Substitutions in a minibinder against ribosomal protein eL30

The target is the eukaryotic large ribosomal subunit protein eL30: MVAAKKTKKSLESINSRLQLVMKSGKYVLGYKQSQKMIRQGKAKLVILANNCPALRKSEIEYYAMLSKTGVHHYSGNNIELGTACGKYYRVCTLAIIDPGDSDIIRSMPDQQQGEK

The starting minibinder is: SPDAAELEKGAKKFARIFLKGGAKAFMEYLKSMSKKDGKKYKRLMKKEPDHFIRILREFLKEMEEAKRNQ

Structure prediction before any mutation:
Amino acid sequence: MVAAKKTKKSLESINSRLQLVMKSGKYVLGYKQSQKMIRQGKAKLVILANNCPALRKSEIEYYAMLSKTGVHHYSGNNIELGTACGKYYRVCTLAIIDPGDSDIIRSMPDQQQGEK
Amino acid sequence: SPDAAELEKGAKKFARIFLKGGAKAFMEYLKSMSKKDGKKYKRLMKKEPDHFIRILREFLKEMEEAKRNQ
């Protein structure tokens, strides 16, 4: 009963929403490209791995504050975030330009991290 | 410029608040100033975004040095 049911909850997870962005939306990966998109006002949401270096995290937050871009602090490290993006390499930072069919922007971490 | 000089006066405090509490805590700090000053700093940071980044980098370096010397 409990062993067979994890799939429906995981489809609602941030990883599932991110995978849909990868399939149907527009995005950039990496610190440099993410910062560029934020500064140009093209990024709608930026996601930071939990082991993003403190300086890079602060710089991204600063530019996002100026551009009014949403920031999500991903609960996993850069390996887990890279895997969620469907990549075989680590992703420390990514920016979503167009969520496509995904509701990832509407489902901000506060809604997902609410009491379970 | 006088706006840049004003930013330098609070450089450590700005950086500390931002590094500890992020953008939300920093915006609350700006609101605790007068409305005129808060709007001025927001405009300055948009006009000269790399100036604040330099302050953050220098402060982080100082914190790392202090930890090594302690």

Every structure and binding outcome here is a computational prediction, and none has been measured in an experiment.

Describe the change in predicted affinity when the starting binder takes the substitution Pro49Trp. Predicted affinity falls sharply. Pro49, in the binder's fourth helix, rests against the target's Tyr62 and Tyr63, whereas the tryptophan design cannot be placed reliably on the target. Proline is compact and restrains the backbone, so a bulky indole may both crowd the tyrosines and loosen this part of the helix. The starting design remains the parent, the best so far and the basis for the next substitution.

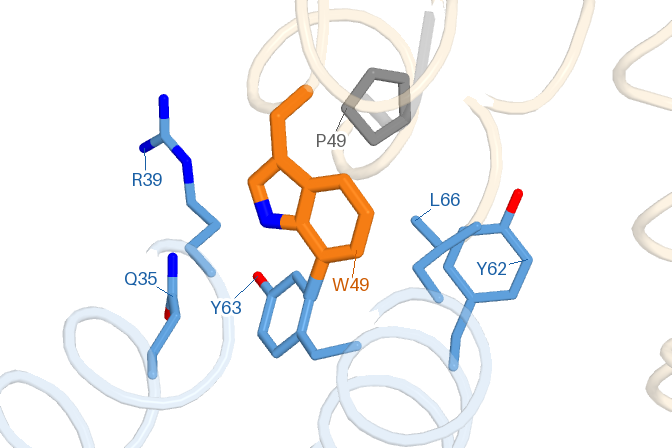
Pro49Trp is shown with the old side chain in gray, the new one in orange and the target's Gln35, Arg39, Tyr62, Tyr63 and Leu66 in blue. The close-ups each come from a single predicted structure, whose polar contacts are dashed; the discussion ignores those that don't recur across predictions.

Does Pro49Phe weaken the predicted interaction between binder and target? Yes, it weakens it greatly. Proline's packing against the target's Tyr62 and Tyr63 again gives way to an uncertain arrangement. Phenylalanine is smaller than tryptophan, but it too appears unable to replace a small, rigid ring. The parent keeps Pro49.

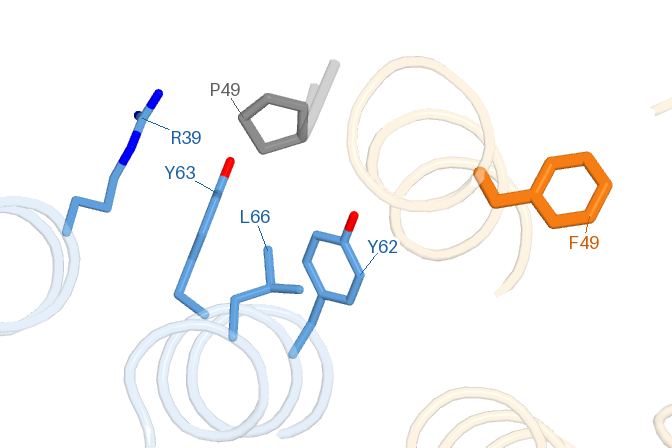
Pro49Phe is laid onto the parent's pose beside the target's Arg39, Tyr62, Tyr63 and Leu66.

State whether Glu48Tyr is favourable or unfavourable for predicted binding. It is unfavourable. Glu48 lies in a binder loop and only grazes the target's Tyr62, and with tyrosine there the model finds no dependable placement. The substitution trades a charge for an aromatic ring, but so faint a contact does not explain the loss. Glu48 stays.

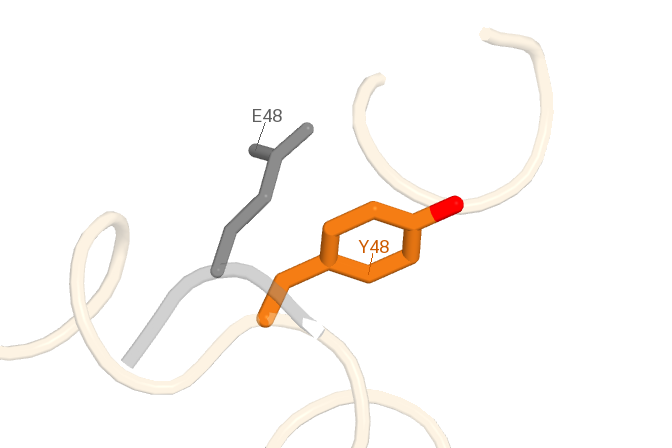
Glu48Tyr is shown with no target residue near enough to draw.

What is the expected affinity change for the Ile53Arg design? A large decrease. Ile53, in the binder's fourth helix, lies against the target's Glu59, Tyr62 and Tyr63, while the arginine design has no well-defined binding mode. Although arginine could in principle pair with the glutamate, the two rings seem to need a branched, nonpolar neighbour. The parent is unchanged.

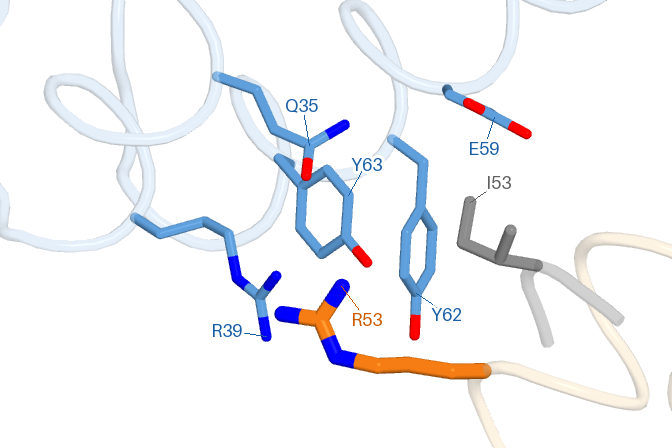
Ile53Arg is laid onto the parent's pose among the target's Gln35, Arg39, Glu59, Tyr62 and Tyr63.

Determine whether predicted binding rises after Phe26Ser. No, it falls steeply. Phe26, in the binder's second helix, packs against the target's Met65, and no trustworthy complex emerges with serine. An aromatic face is a good partner for methionine, and a short hydroxyl side chain probably leaves a gap there and perhaps between the binder's own helices. Phe26 is retained.

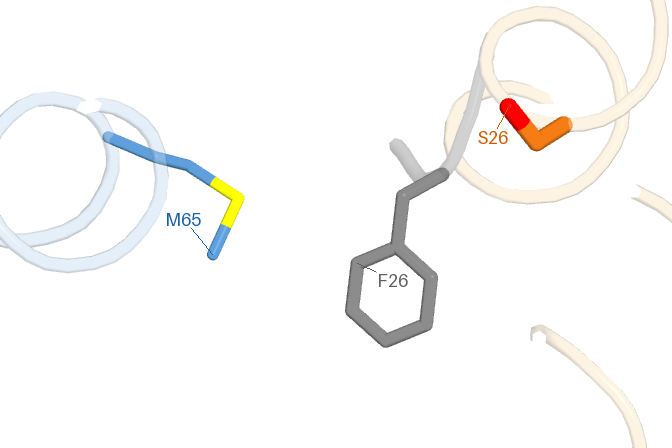
Phe26Ser is laid onto the parent's pose next to the target's Met65.

If the binder carried Arg57Trp, would its predicted binding get stronger? No, it would weaken instead. From the binder's fourth helix, Arg57 leans on the target's Leu55 and forms a salt bridge with its Glu59. The tryptophan design's placement is uncertain, so its contacts cannot be read. A rigid, neutral ring may suit this spot less well than a flexible, positively charged chain, and the substitution is dropped.

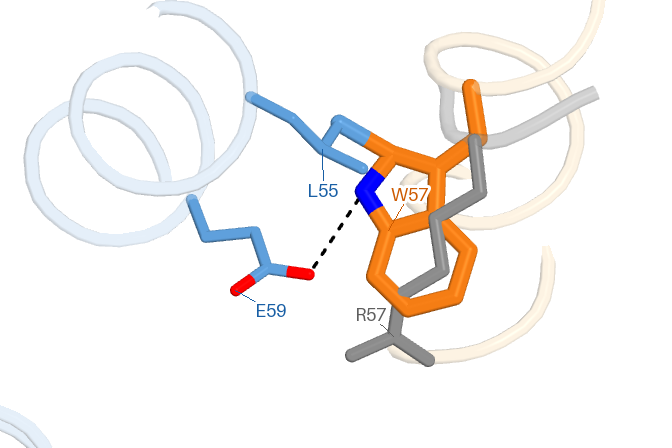
Arg57Trp is shown with the target's Leu55 and Glu59.

How does predicted affinity change with Met45Leu and Leu60His together? It rises. In the binder's third helix, Leu45 keeps methionine's packing and backbone hydrogen bond with the target's Tyr62. In the fourth, His60 meets the target's Leu55 as leucine did. Elsewhere, the binder's Arg57 gains packing against the target's Glu59. The fit may simply be snugger, but neither substitution can be credited alone. This design becomes the parent.

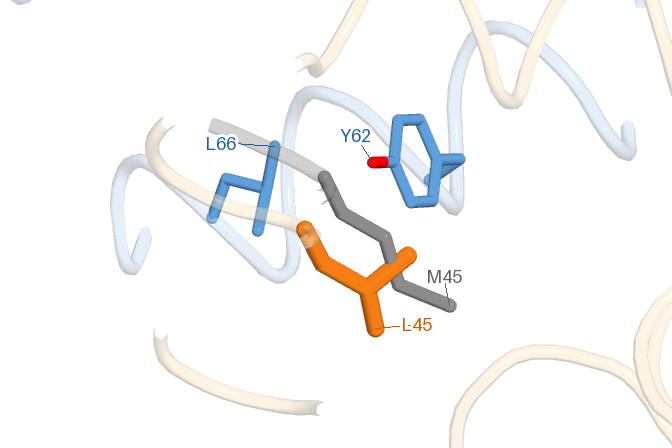
Met45Leu is shown with the target's Tyr62 and Leu66.

Does Phe18Leu weaken the modelled interaction? No, the interaction tightens greatly. Phe18, in the binder's first helix, touches the target's Ser58, Glu61, Tyr62 and Met65, while leucine reaches only Ser58 and Tyr62. Other binder residues gain packing, however: Ala23 against the target's Glu61, Phe26 against its Tyr62 and Leu56 against its Leu55. The ring may have been propping the surfaces apart, so that a smaller hydrophobic side chain lets its neighbours settle in. Leu18 is carried into the new parent.

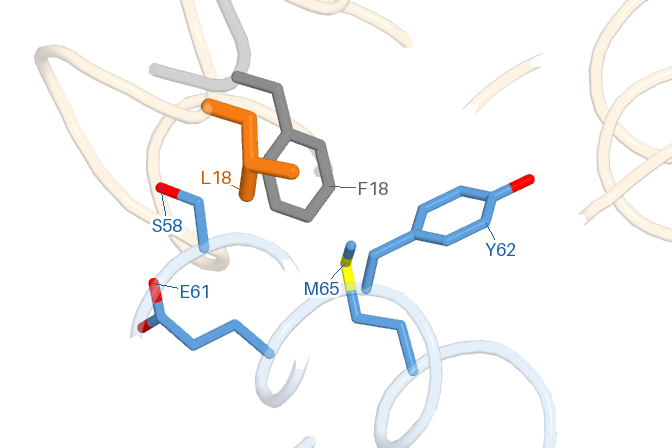
Phe18Leu is shown with the target's Ser58, Glu61, Tyr62 and Met65.

Is Ala23Asn favourable or unfavourable for predicted binding? Strongly unfavourable. Ala23, in the binder's second helix, sits against the target's Glu61 and Met65, and asparagine touches the same residues, so the contacts alone give no explanation. Plausibly the space suits a methyl group, and a larger amide must shed water there without gaining a hydrogen bond to the target. The parent keeps alanine.

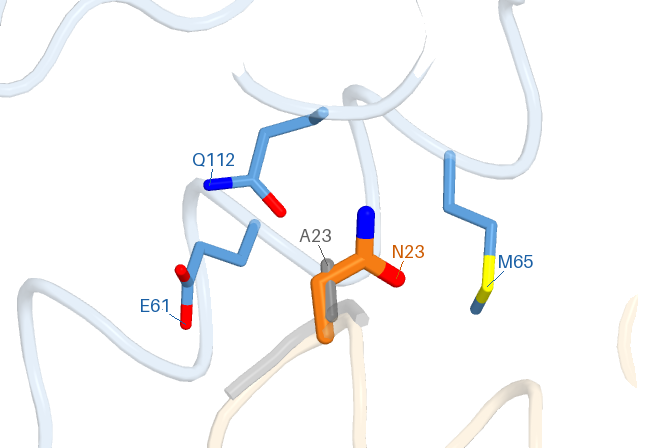
Ala23Asn is shown with the target's Glu61, Met65 and Gln112.

What affinity change is expected for the design combining Lys12Pro and Phe26Leu? A decrease. Binder position 12, in the first helix, makes no lasting target contact as either residue. Leu26 still meets the target's Met65 but loses Tyr62, and the binder's Leu56 parts from the target's Ser58 and Glu59. Proline may disturb the helix, and leucine may lack the ring's reach, but their effects cannot be separated. Neither is kept.

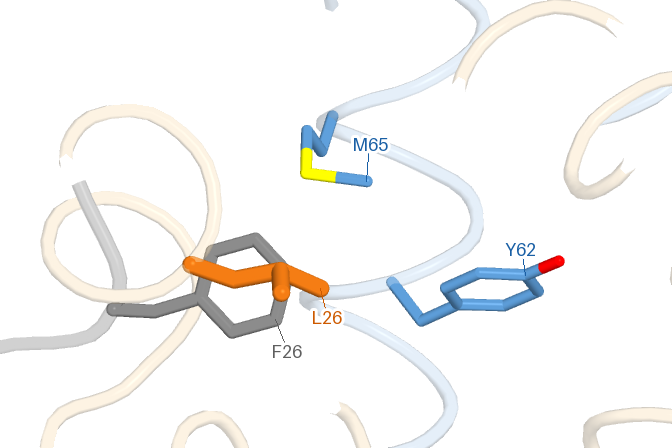
Phe26Leu is shown with the target's Tyr62 and Met65.

Determine whether computed binding rises after Met27Glu. No, it falls. Met27, in the binder's second helix, lies against the target's Met65, and glutamate keeps that contact. The likely difference is chemical, since a carboxylate prefers water and is a poorer neighbour for a nonpolar side chain than another methionine is. Met27 stays.

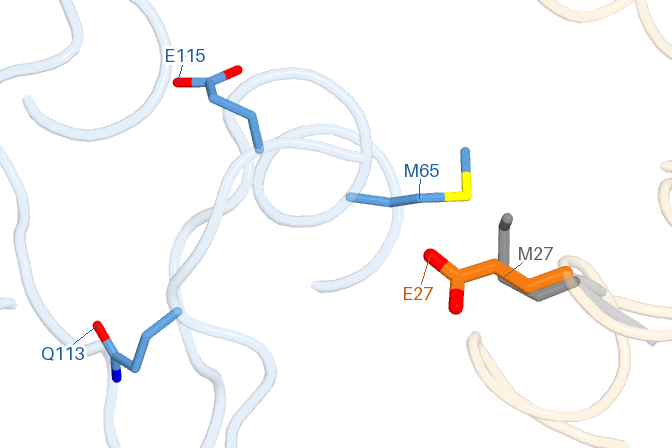
Met27Glu is shown with the target's Met65, Gln113 and Glu115.

Would a binder carrying Ala23His be predicted to hold the target more strongly? No, its hold would be far weaker. Where alanine meets the target's Glu61 and Met65, histidine touches Ala54, Lys57 and Glu61 and hydrogen bonds to the backbone and side chain of Ser58. The binder shifts, bringing its Leu18 to the target's Ala54 and Leu55 and its Phe26 to Ser58. In exchange, Leu18 leaves the target's Tyr62, and the binder's Phe26 and Met27 both leave Met65. The new bonds apparently cannot repay that lost hydrophobic packing. Like asparagine, histidine seems too large here, and the parent stands.

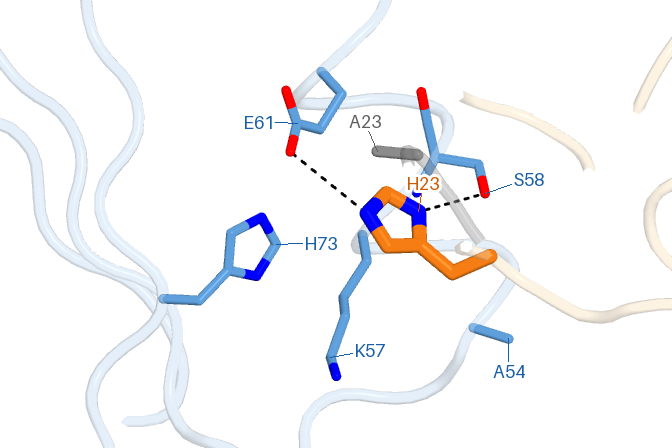
Ala23His is shown with the parent laid onto the new pose, beside the target's Ala54, Lys57, Ser58, Glu61 and His73.

Describe what happens to predicted affinity with Leu18Phe and Leu56Met. It falls a long way. Phe18 regains the target's Glu61 and Met65, but the binder's Ala23 loses Glu61 and its Phe26 loses Tyr62. In the fourth helix, binder position 56 keeps the target's Ser58 and exchanges Leu55 and Glu59 for Tyr62. The earlier single substitution at position 18 suggests that the returning ring is at least partly responsible, while methionine's share is unknown. The parent keeps both leucines.

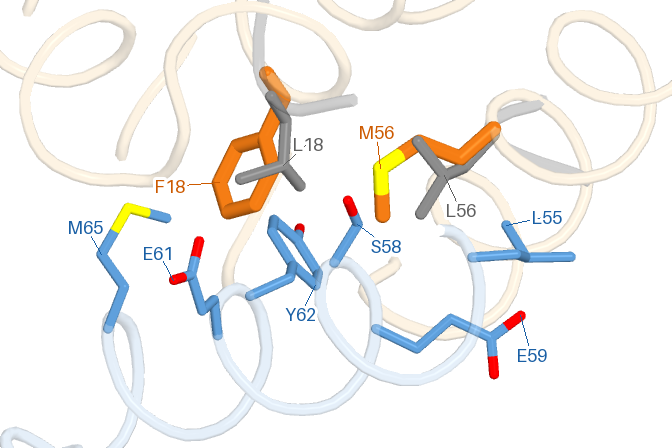
Leu18Phe and Leu56Met are shown with the target's Leu55, Ser58, Glu59, Glu61, Tyr62 and Met65.

Do Pro49Met and Ile53His together weaken the predicted interaction? Yes, severely. In the parent, Pro49 only brushes the target's Tyr62, Tyr63 and Leu66, while Ile53 packs against Glu59 and both tyrosines. The new design cannot be positioned with any assurance. This agrees with the earlier losses at both positions and may reflect lost rigidity, lost nonpolar packing or both. Both substitutions are set aside.

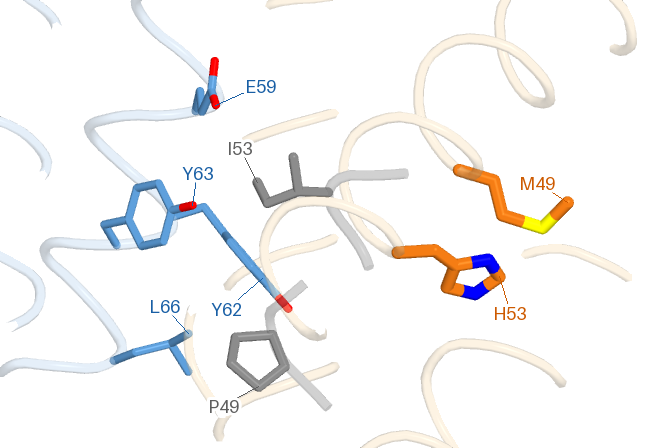
Pro49Met and Ile53His are shown with the target's Glu59, Tyr62, Tyr63 and Leu66.

State whether Arg68Lys helps or harms predicted binding. Neither; it looks neutral. Position 68 lies near the end of the binder's fourth helix, where neither side chain has a persistent contact with the target. Both are positively charged and comfortable in a helix, which probably explains the indifference. The parent is kept.

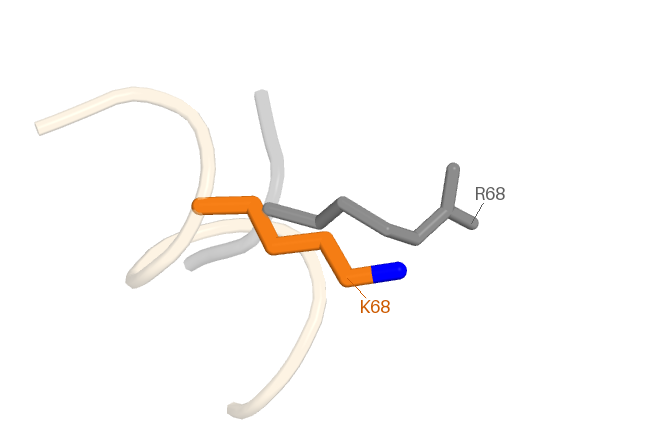
Arg68Lys is shown with no target residue close enough to appear.

What is the expected affinity change for Leu45Gln? A large decrease. The binder's Leu45 packs against the target's Tyr62 and hydrogen bonds to it through the backbone. Glutamine also packs and hydrogen bonds there, so little in the contacts accounts for the drop. Since methionine and leucine both serve at this position, a nonpolar cover for the ring may be what matters. Leu45 remains.

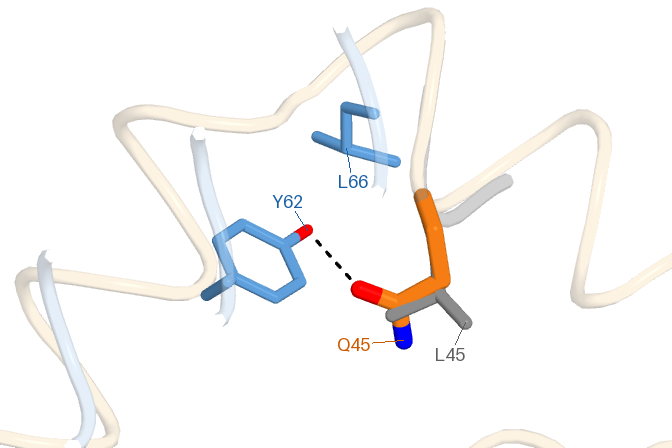
Leu45Gln is shown with the target's Tyr62 and Leu66.

Does predicted binding rise after Arg57Lys and His60Met? No, it falls heavily. In the parent, Arg57 and His60 both rest on the target's Leu55, and arginine pairs with the target's Glu59. With both replaced, the model settles on no convincing complex. This design alone cannot show which substitution does the damage, and it is not carried forward.

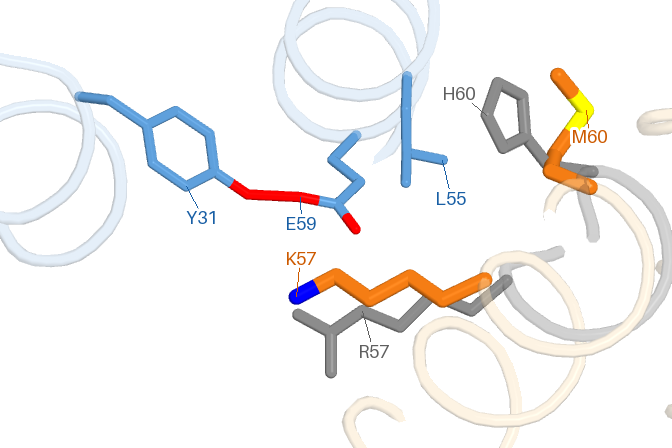
Arg57Lys and His60Met are shown with the target's Tyr31, Leu55 and Glu59.

If the binder carried only Arg57Lys, would its predicted binding get stronger? No, it would stay about the same. Lysine keeps the packing against the target's Leu55 but loses the salt bridge to Glu59, which therefore seems dispensable. This points to His60Met as the source of the previous loss, at least alongside lysine. Why is unclear, as the starting binder accommodates another nonpolar residue, leucine, at position 60. The parent retains Arg57.

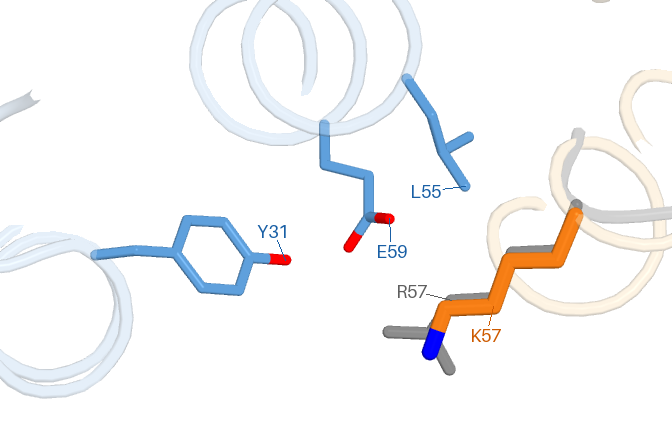
Arg57Lys is shown with the target's Tyr31, Leu55 and Glu59.

Describe the change in predicted affinity from the binder substitution Phe59Thr. Predicted affinity rises. Neither phenylalanine nor threonine at this fourth-helix position touches the target consistently, so direct contacts do not explain the gain. A smaller side chain might let the binder's helices sit differently against each other, though that is conjecture. The substitution is kept.

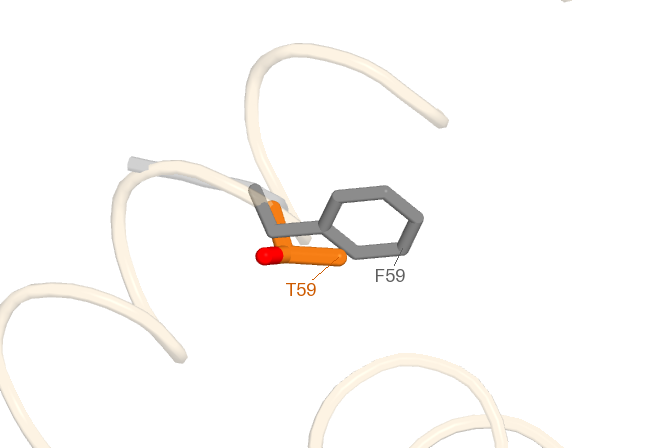
Phe59Thr is shown with no target residue within drawing distance.

The best design overall carries Phe18Leu, Met45Leu, Phe59Thr and Leu60His, and its sequence is: SPDAAELEKGAKKFARILLKGGAKAFMEYLKSMSKKDGKKYKRLLKKEPDHFIRILRETHKEMEEAKRNQ

Its interface is modelled with confidence, and it is predicted to bind far better than the starting design.

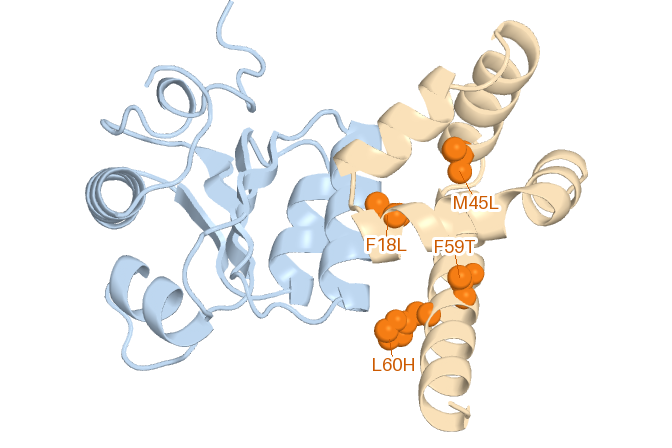
The whole final complex shows the target in pale blue and the binder in pale orange, with the side chains that differ from the start as orange spheres.

The predictions favour a binder that covers the target's helical patch of Leu55, Tyr62, Tyr63 and Met65 with closely fitted, mostly nonpolar side chains. The target's Tyr62 is the hub, surrounded by the binder's Leu18, Phe26, Leu45, Phe52 and Ile53. Size appears to matter in both directions, with leucine preferred to phenylalanine at position 18 and the full aromatic ring favoured at 26. Positions 45 and 53 do best with aliphatic side chains. Around the target's Met65, the models favour a nonpolar Met27 and a very small Ala23, whose backbone also hydrogen bonds to the target's Glu61.

The target's Leu55 is covered by the binder's Leu19, Leu56, Arg57 and His60. Either arginine or lysine serves at 57, while the support for Leu56 and His60 comes from paired substitutions. The binder's Asp50 adds a salt bridge to the target's Arg39 and a hydrogen bond to its Tyr63, although Asp50, Leu19 and Phe52 are never varied. Away from the contacts, threonine is favoured over phenylalanine at binder position 59.

The predictions argue against aromatic rings at binder positions 48, 49 and 57, against giving up Pro49, and against enlarging Ala23, even for new hydrogen bonds. They also disfavour polar or charged side chains at 26, 27, 45 and 53, where the binder meets the target's methionine and tyrosines.